# Fitting a nanobody to nuclear transport factor 2

A site that mixes oily and acidic side chains poses an awkward problem: a binder has to cover the nonpolar surface without cutting charged groups off from water and hydrogen-bond partners. This site on nuclear transport factor 2 from Mycobacteriales offered that mixture to a series of nanobody variants, each compared with the running best. All structures and effects on binding were computed rather than measured, and the predictions may be mistaken.

The target sequence: MSFEPDVLQGFVQRYLDTVGGSSADEVAALYAEDATLEDPVGGGEVHIGRQAIAGFYKNLEGADVKAELLSFRAGGHEAAFLFAITVAGAMRIEPIEVMTFNGDGQITSMKAYWGPQNITQL

The starting nanobody: EVQLVESGGGLVQPGRSLTLSCAASGSISSLKLMGWYRQAPGKQRELVAAIYEDKPFYADSVKGRFTISRDNAKNSIYLQMNSLRPEDTALYYCARLQAEFGLSQYWGQGTQVTVSS

Predicted starting complex, target first:
């Protein structure tokens, strides 16, 4: 199944808005029940299922998180995007994420690509 | 699941040094981004220093005075605090900073650093 690129960008923007302003449960609700999350890819952890994903985002609560979309690409039911996050006024991180979506627009897979070379001291 | 335990705090005079330790219950080689936070009474918790593999990052208030380091063989990270000031008085926490959102894994009781005459 495929989505128009503008529809996929809408899903991604909803995600970024929700991460920046909402609770861990609200972010996790954007994911399918059996979704997976790997962040960073190669870091040895994969969170499987909405409950585990909610636990992952629970640690966002109370953080001063501001996400800015820098670049976006889409194909089929997938989106790849580069964004920036400022952490505690001390670090800027610029990850690339790849997300897949089901027919209801829920995230079924999220992979985040970043390492030390993507972190800038502020 | 790795648990982190802080130690090494104490009461010291201004200008003196302390080294904080953070011991993990398991291997930390897979824990990419780790760090130290602190919280003074009545203030919000703030990042002091972080380390990704071998690359350190510091808050402006501690640059040049504090050094974060990592020893995977001992499953520990350290914070060397030199030239301590009364403003450094706080409860210090070790944390795993989770993902690109910079979130910390929950931390325990912390270790108190008090800088006073």
């Amino acid at each position: 199944m495929s989505f128009e690129p503008d529809v996929l960008q809408g899903f991604v923007q909803r995600y970024l808005d929700t991460v920046g302003g909402s609770s861990a449960d609200e972010v996790a609700a954007l994911y399918a029940e059996d979704a997976t999350l790997e962040d960073p890819v190669g870091g040895g952890e994969v969170h499987i299922g909405r409950q585990a994903i909610a636990g992952f985002y629970k640690n966002l609560e109370g953080a001063d998180v501001k996400a800015e979309l820098l670049s976006f690409r889409a194909g089929g039911h997938e989106a790849a995007f580069l964004f920036a996050i400022t952490v505690a006024g001390a670090m800027r991180i610029e990850p690339i994420e790849v997300m897949t979506f089901n027919g209801d627009g829920q995230i079924t897979s999220m992979k985040a690509y970043w390492g030390p070379q993507n972190i800038t001291q502020l | 699941e790795v648990q982190l335990v802080e130690s090494g705090g104490g009461l010291v005079q201004p200008g003196r040094s302390l080294t904080l330790s953070c011991a993990a219950s398991g291997s930390i080689s897979s824990l990419k981004l780790m760090g130290w936070y602190r919280q003074a009474p009545g203030k919000q918790r703030e990042l002091v220093a972080a380390i990704y593999e071998d690359k350190p990052f510091y808050a402006d208030s501690v640059k040049g005075r504090f050094t974060i380091s990592r020893d995977n063989a001992k499953n520990s990270i350290y914070l060397q605090m030199n030239s301590l000031r009364p403003e450094d008085t706080a409860l210090y926490y070790c944390a795993r900073l989770q993902a690109e959102f910079g979130l910390s894994q929950y931390w325990g009781q912390g270790t108190q650093v008090t800088v006073s005459s």

Residues are numbered sequentially along each chain, not by an antibody scheme. At the start, the nanobody's third binding loop, CDR3, reached among target residues including Phe56, Tyr57, Phe83 and the acidic Asp39 and Glu97. Its CDR2 lay against the target's Met91 and the stretch from Trp114 to Gln121.

## Step 1: Gln105Ala

Gln105Ala, in CDR3, left predicted binding about the same, so the starting design remained the running best. The glutamine had only grazed target Asn59, and alanine brushed Asn59, Leu60 and Glu61 just as lightly.

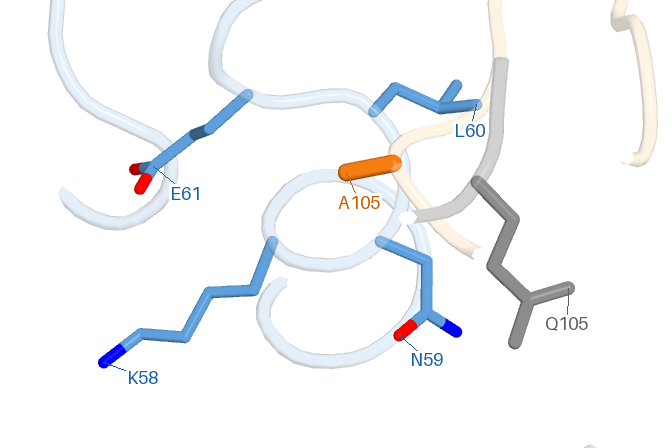
Gln105Ala near target Asn59, Leu60 and Glu61, with the old binder laid onto the new pose, the old side chain gray, the new one orange and target residues blue. Here and below, any dashes link polar atoms that lie close in one sampled model; the text goes by what most predictions agree on, which may be fewer bonds.

## Step 2: Lys55Trp/Arg96Lys

Together, Lys55Trp/Arg96Lys were predicted to diminish binding. In CDR2, Lys55 had hydrogen-bonded to the target backbone at Pro116 and Ile119, while Arg96 in CDR3 scarcely reached target Glu45. The variant could not be placed reliably. Tryptophan cannot reproduce lysine's flexible, hydrogen-donating tip, a plausible cost, though either edit could have been responsible.

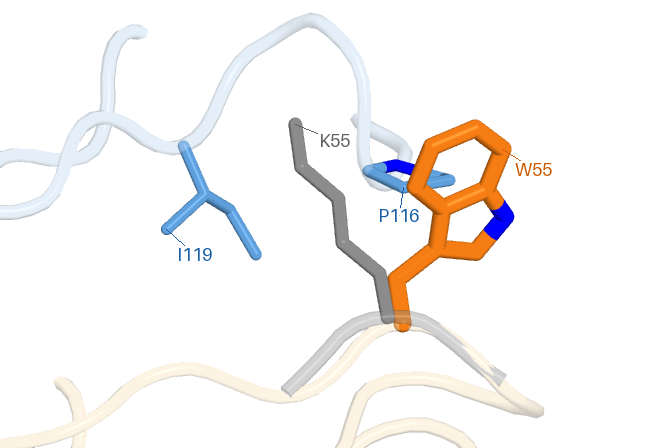
Lys55Trp beside target Pro116 and Ile119.

## Step 3: Phe101Leu

Phe101Leu diminished predicted binding. This CDR3 phenylalanine had nestled among the target's Val19, Phe56, Tyr57, Leu60, Phe83 and Ile85, and with leucine no dependable arrangement emerged. Leucine is also oily, but smaller and without a flat ring, which suggests that this pocket needed more than hydrophobicity alone.

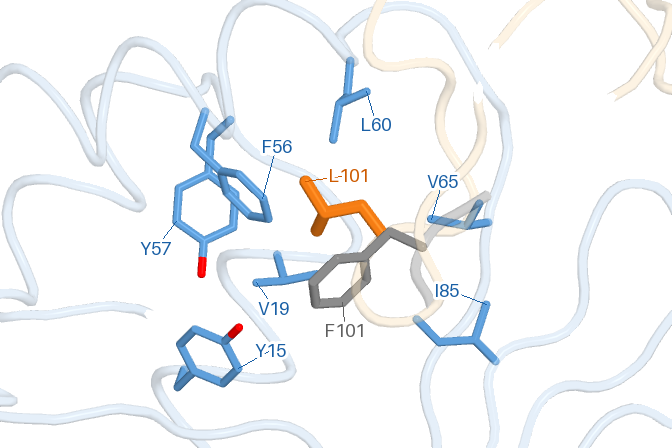
Phe101Leu among target Val19, Phe56, Tyr57, Leu60 and Ile85.

## Step 4: Arg96Lys/Ser104Arg

The CDR3 pair Arg96Lys/Ser104Arg was expected to diminish binding. Arg96 had made only glancing contact with target Glu45, as had Ser104 with target Asn59, and the variant's position was uncertain. Such faint contacts did not explain the loss. Arg96Lys also featured in step 2, but neither step isolated it.

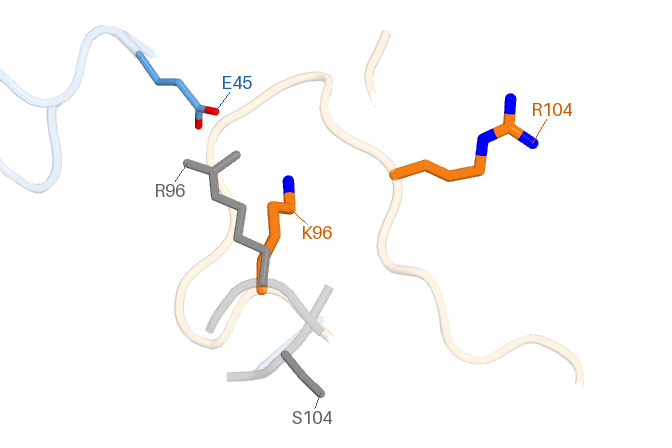
Ser104Arg and Arg96Lys with target Glu45, the variant laid onto the earlier design's pose.

## Step 5: Glu100Gln

Glu100Gln made little difference to predicted binding and was not kept. The CDR3 glutamate had sat close to the like charges of target Asp39 and Glu97, touched Phe83, Ile93 and Pro95, and both touched and hydrogen-bonded to Trp114. Neutral glutamine instead hydrogen-bonded to target Tyr15 and leaned on Asp39 and Phe83. Next door, binder Ala99 traded target Phe56 for Trp114. Relief from repulsion may have been offset by the contacts given up.

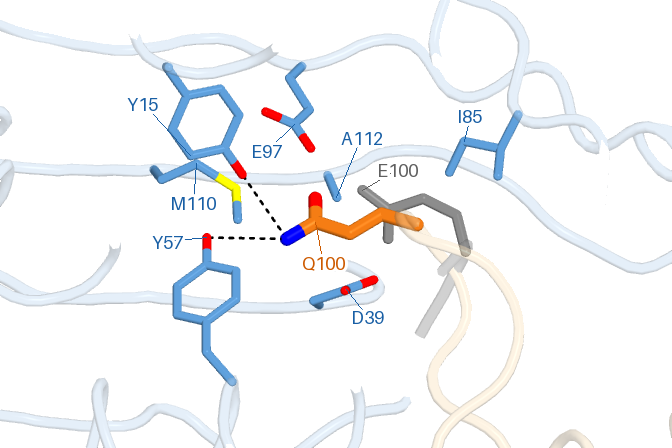
Glu100Gln near target Tyr15, Asp39 and Glu97.

## Step 6: Phe57Asn

Modelled binding diminished with Phe57Asn. The CDR2 ring had rested across the target's Met91, Ile119 and Gln121, whereas the asparagine variant had no well-defined placement. A short polar amide was probably a poor cover for that largely nonpolar patch.

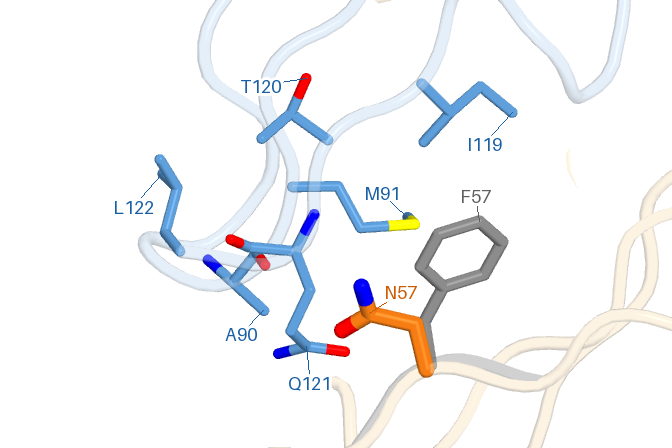
Phe57Asn, laid onto the earlier design's pose, beside target Met91, Ile119 and Gln121.

## Step 7: Ala99Phe

With Ala99Phe, predicted binding held roughly steady, and alanine stayed. This CDR3 residue had touched target Asp39 and Phe56; phenylalanine kept Phe56 and exchanged Asp39 for Leu60. The ring apparently found room without offering a net benefit.

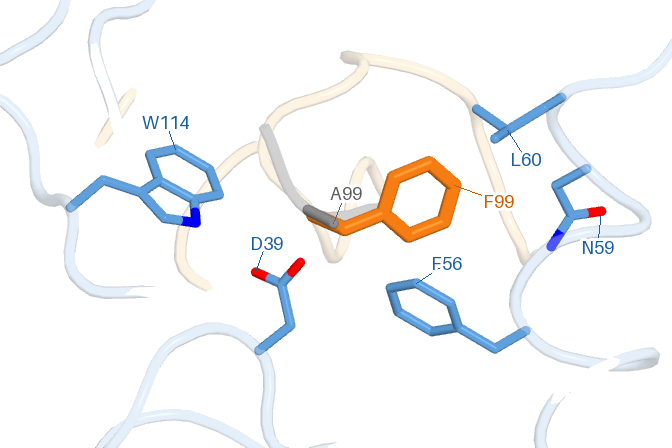
Ala99Phe near target Asp39, Phe56 and Leu60.

## Step 8: Ser30Arg/Tyr52Pro

Ser30Arg/Tyr52Pro was predicted to diminish binding. Ser30 in CDR1 had merely skimmed target Gly43, but Tyr52 in CDR2 had lain along target Trp114, Gly115, Pro116 and Ile119. The new complex was too uncertain to interpret. Proline removes the aromatic surface and constrains the backbone, making it the likelier cause, although the edits were not separated.

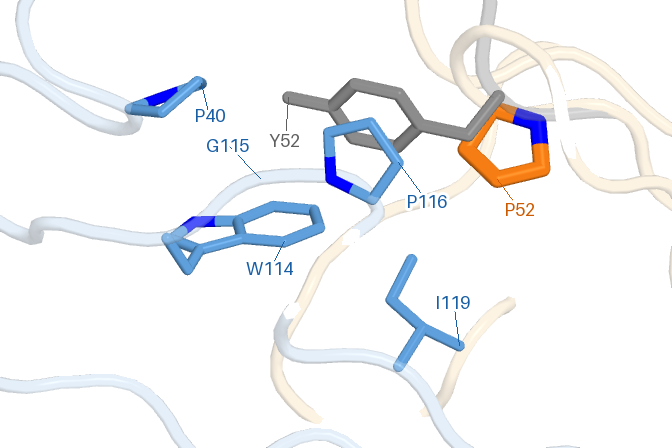
Tyr52Pro, laid onto the earlier design's pose, near target Trp114, Gly115, Pro116 and Ile119.

## Step 9: Lys32Thr/Leu33Trp

Lys32Thr/Leu33Trp was predicted to boost binding, and both CDR1 edits entered the running best. Lys32 had brushed target Gly43, while threonine made no lasting contact. Leu33 had met only target Trp114, but tryptophan reached Met91 and Ile119 as well. Binder Tyr52 lost its contact with target Gly115. The broad indole ring plausibly covered more of the oily surface, though a contribution from threonine could not be excluded.

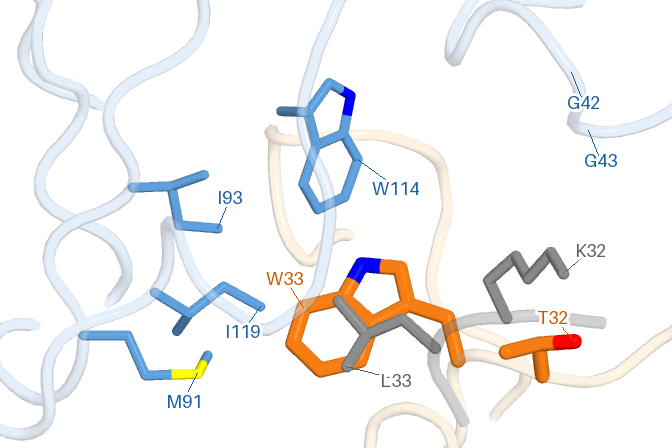
Leu33Trp and Lys32Thr with target Gly43, Met91, Trp114 and Ile119.

## Step 10: Ala99Val/Leu103Tyr

Against the new running best, Ala99Val/Leu103Tyr diminished predicted binding. In CDR3, Ala99 had touched target Phe56, and Leu103 had tucked against target Asn59, Leu60 and Ala63. No trustworthy fit was found for the variant. Valine branches close to the backbone and tyrosine adds length and a hydroxyl, so either might have unsettled the loop.

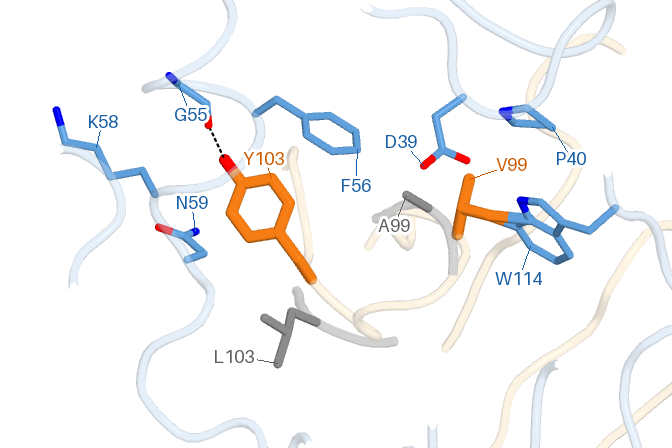
Leu103Tyr and Ala99Val near target Asp39, Phe56 and Asn59.

## Step 11: Gln105Ala

Made alongside Thr32 and Trp33, Gln105Ala boosted predicted binding and was carried forward. The binder's glutamine had by now settled against target Asn59, which alanine only grazed. Elsewhere, framework Leu47 gained contact with target Ala88 and binder Phe57 with target Thr120, while binder Phe101 lost target Phe56.

The same edit had been neutral in step 1, when the glutamine hardly met the target. Perhaps trimming it let the nanobody shift only once the two were in closer contact.

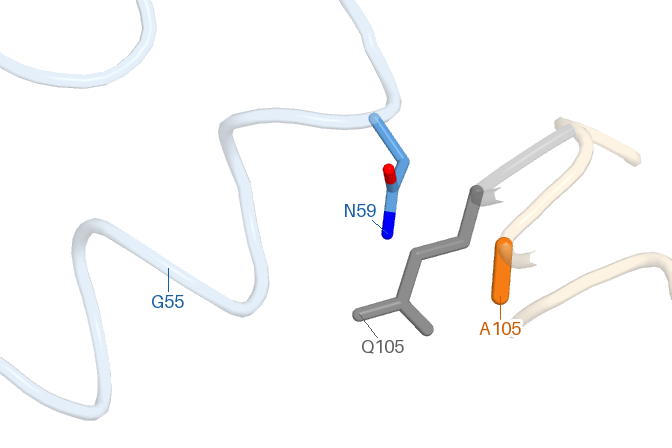
Gln105Ala beside target Gly55 and Asn59.

## Step 12: Glu100His

Glu100His was computed to diminish binding. Locally it looked attractive: histidine hydrogen-bonded to target Asp39 and Glu97, where glutamate had faced like charges. It also kept contact with target Phe83, Pro95 and Trp114 and added Ile93. However, binder Glu53 and Lys55 no longer rested against target Pro116, and binder Gln98 lost target Phe56. Those wider losses may have outweighed the new bonds.

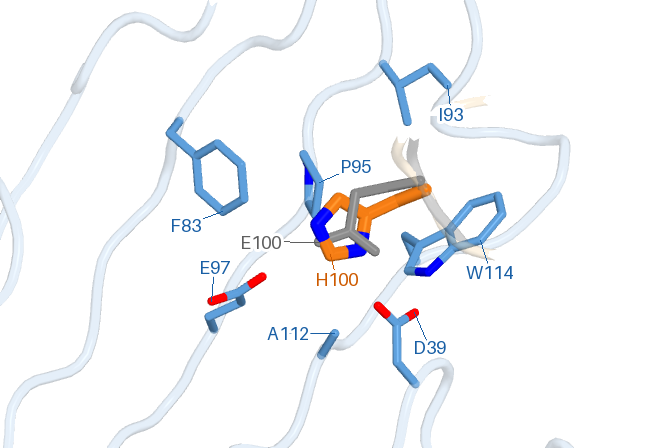
Glu100His among target Asp39, Phe83, Glu97 and Trp114.

## Step 13: Ala99Trp

Ala99Trp was predicted to diminish binding sharply. Alanine's methyl group had sat against target Phe56, and with tryptophan the nanobody had no convincing position. Phenylalanine had been tolerated here in the starting design, so the larger indole may have exceeded the available room, or the intervening edits may have reduced it.

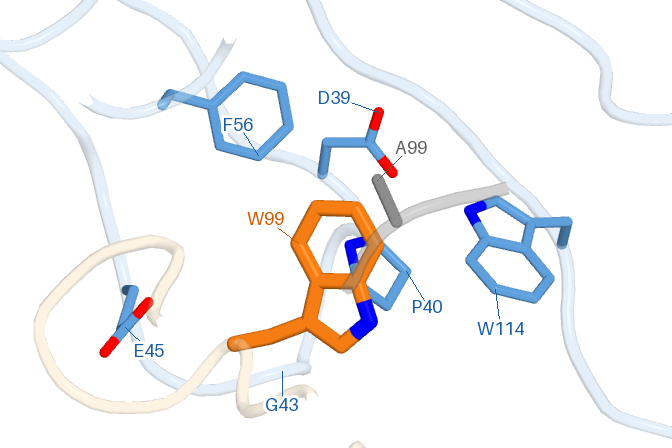
Ala99Trp, laid onto the earlier design's pose, near target Asp39, Phe56 and Trp114.

## Step 14: Ala99Glu/Phe101Thr

Expected binding diminished greatly with Ala99Glu/Phe101Thr. Beforehand, binder Ala99 had touched target Phe56, and Phe101 had fitted against target Val19, Tyr57, Leu60 and Ile85. Afterward, the complex could not be modelled with confidence. Glutamate may have brought another negative charge toward target Asp39, and threonine probably underfilled the pocket, but their shares of the loss were unknown.

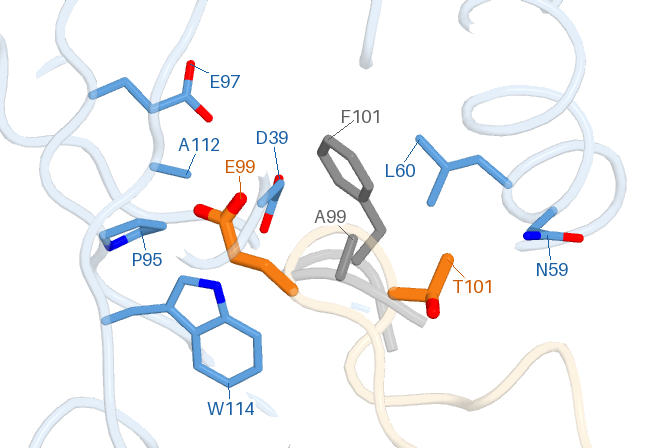
Phe101Thr and Ala99Glu with target Asp39, Leu60, Glu97 and Trp114.

## Step 15: Tyr58Ser

Tyr58Ser, in CDR2, diminished modelled binding. Both residues hydrogen-bonded to target Gln121 through their own backbone, but neighboring binder Phe57 lost target Thr120 after the edit. The tyrosine may have helped position that neighbor, an indirect role that its own target contact would not reveal.

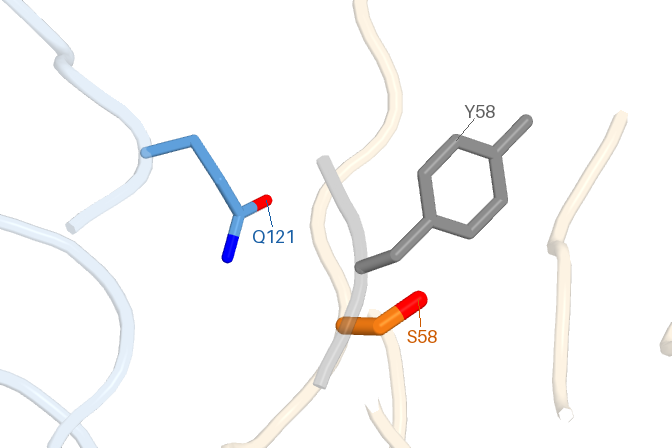
Tyr58Ser beside target Gln121.

## Step 16: Ala99Gly

Ala99Gly was predicted to boost binding greatly and joined the running best. Alanine had pressed against target Phe56, whereas glycine only skimmed Asp39, Phe56 and Trp114. Its neighbor, binder Glu100, gained a backbone hydrogen bond to target Asp39 and close contact with Asp39 and Ile85, while giving up Phe83. Binder Phe101 lost target Leu60.

Glycine permits backbone angles that other residues disfavor, which may have let CDR3 settle differently. That reading fits better than a simple size rule, since alanine and phenylalanine had fared alike.

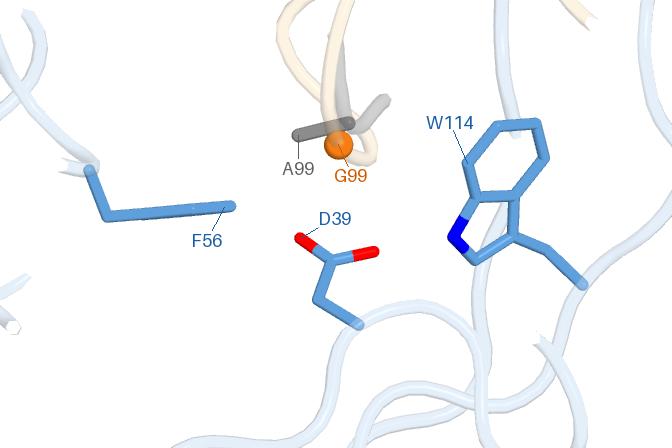
Ala99Gly near target Asp39, Phe56 and Trp114.

## The final design: Lys32Thr/Leu33Trp/Ala99Gly/Gln105Ala

The best design overall combined these four edits and was predicted to bind far better than the start, with a confidently modelled interface.

Its sequence: EVQLVESGGGLVQPGRSLTLSCAASGSISSLTWMGWYRQAPGKQRELVAAIYEDKPFYADSVKGRFTISRDNAKNSIYLQMNSLRPEDTALYYCARLQGEFGLSAYWGQGTQVTVSS

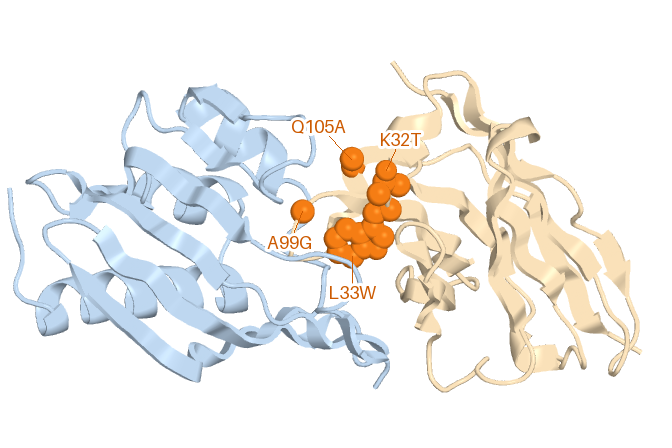
The whole final complex, with the target pale blue, the binder pale orange and side chains that differ from the start as orange spheres.

## What this target wants from a binder

The predictions favored aromatic side chains on two nonpolar patches. In the final model, binder Phe101 sat among target Val19, Tyr57, Val65, Phe83 and Ile85, with binder Leu103 covering target Tyr57 and Leu60. The binder's Trp33, Tyr52 and Phe57 shared the second patch, around target Met91, Ile93, Trp114 and Ile119.

Polar contacts bordered these patches. Binder Lys55 and Lys63 hydrogen-bonded to the backbone of the target's tail, the backbone of binder Tyr58 held target Gln121, and binder Arg96 formed a salt bridge with target Glu45. Within CDR3, the predictions preferred glycine at 99 and, once the CDR1 edits were present, alanine at 105. Glutamate remained at 100 despite the nearby target acids, since glutamine only matched it and histidine fell short.

The predictions argued against shrinking the binder's aromatics at 57, 58 or 101 and against tryptophan at 99. Less firmly, because the evidence came from paired edits, they discouraged proline at 52, tryptophan at 55, lysine at 96, valine or glutamate at 99, tyrosine at 103 and arginine at 30 or 104.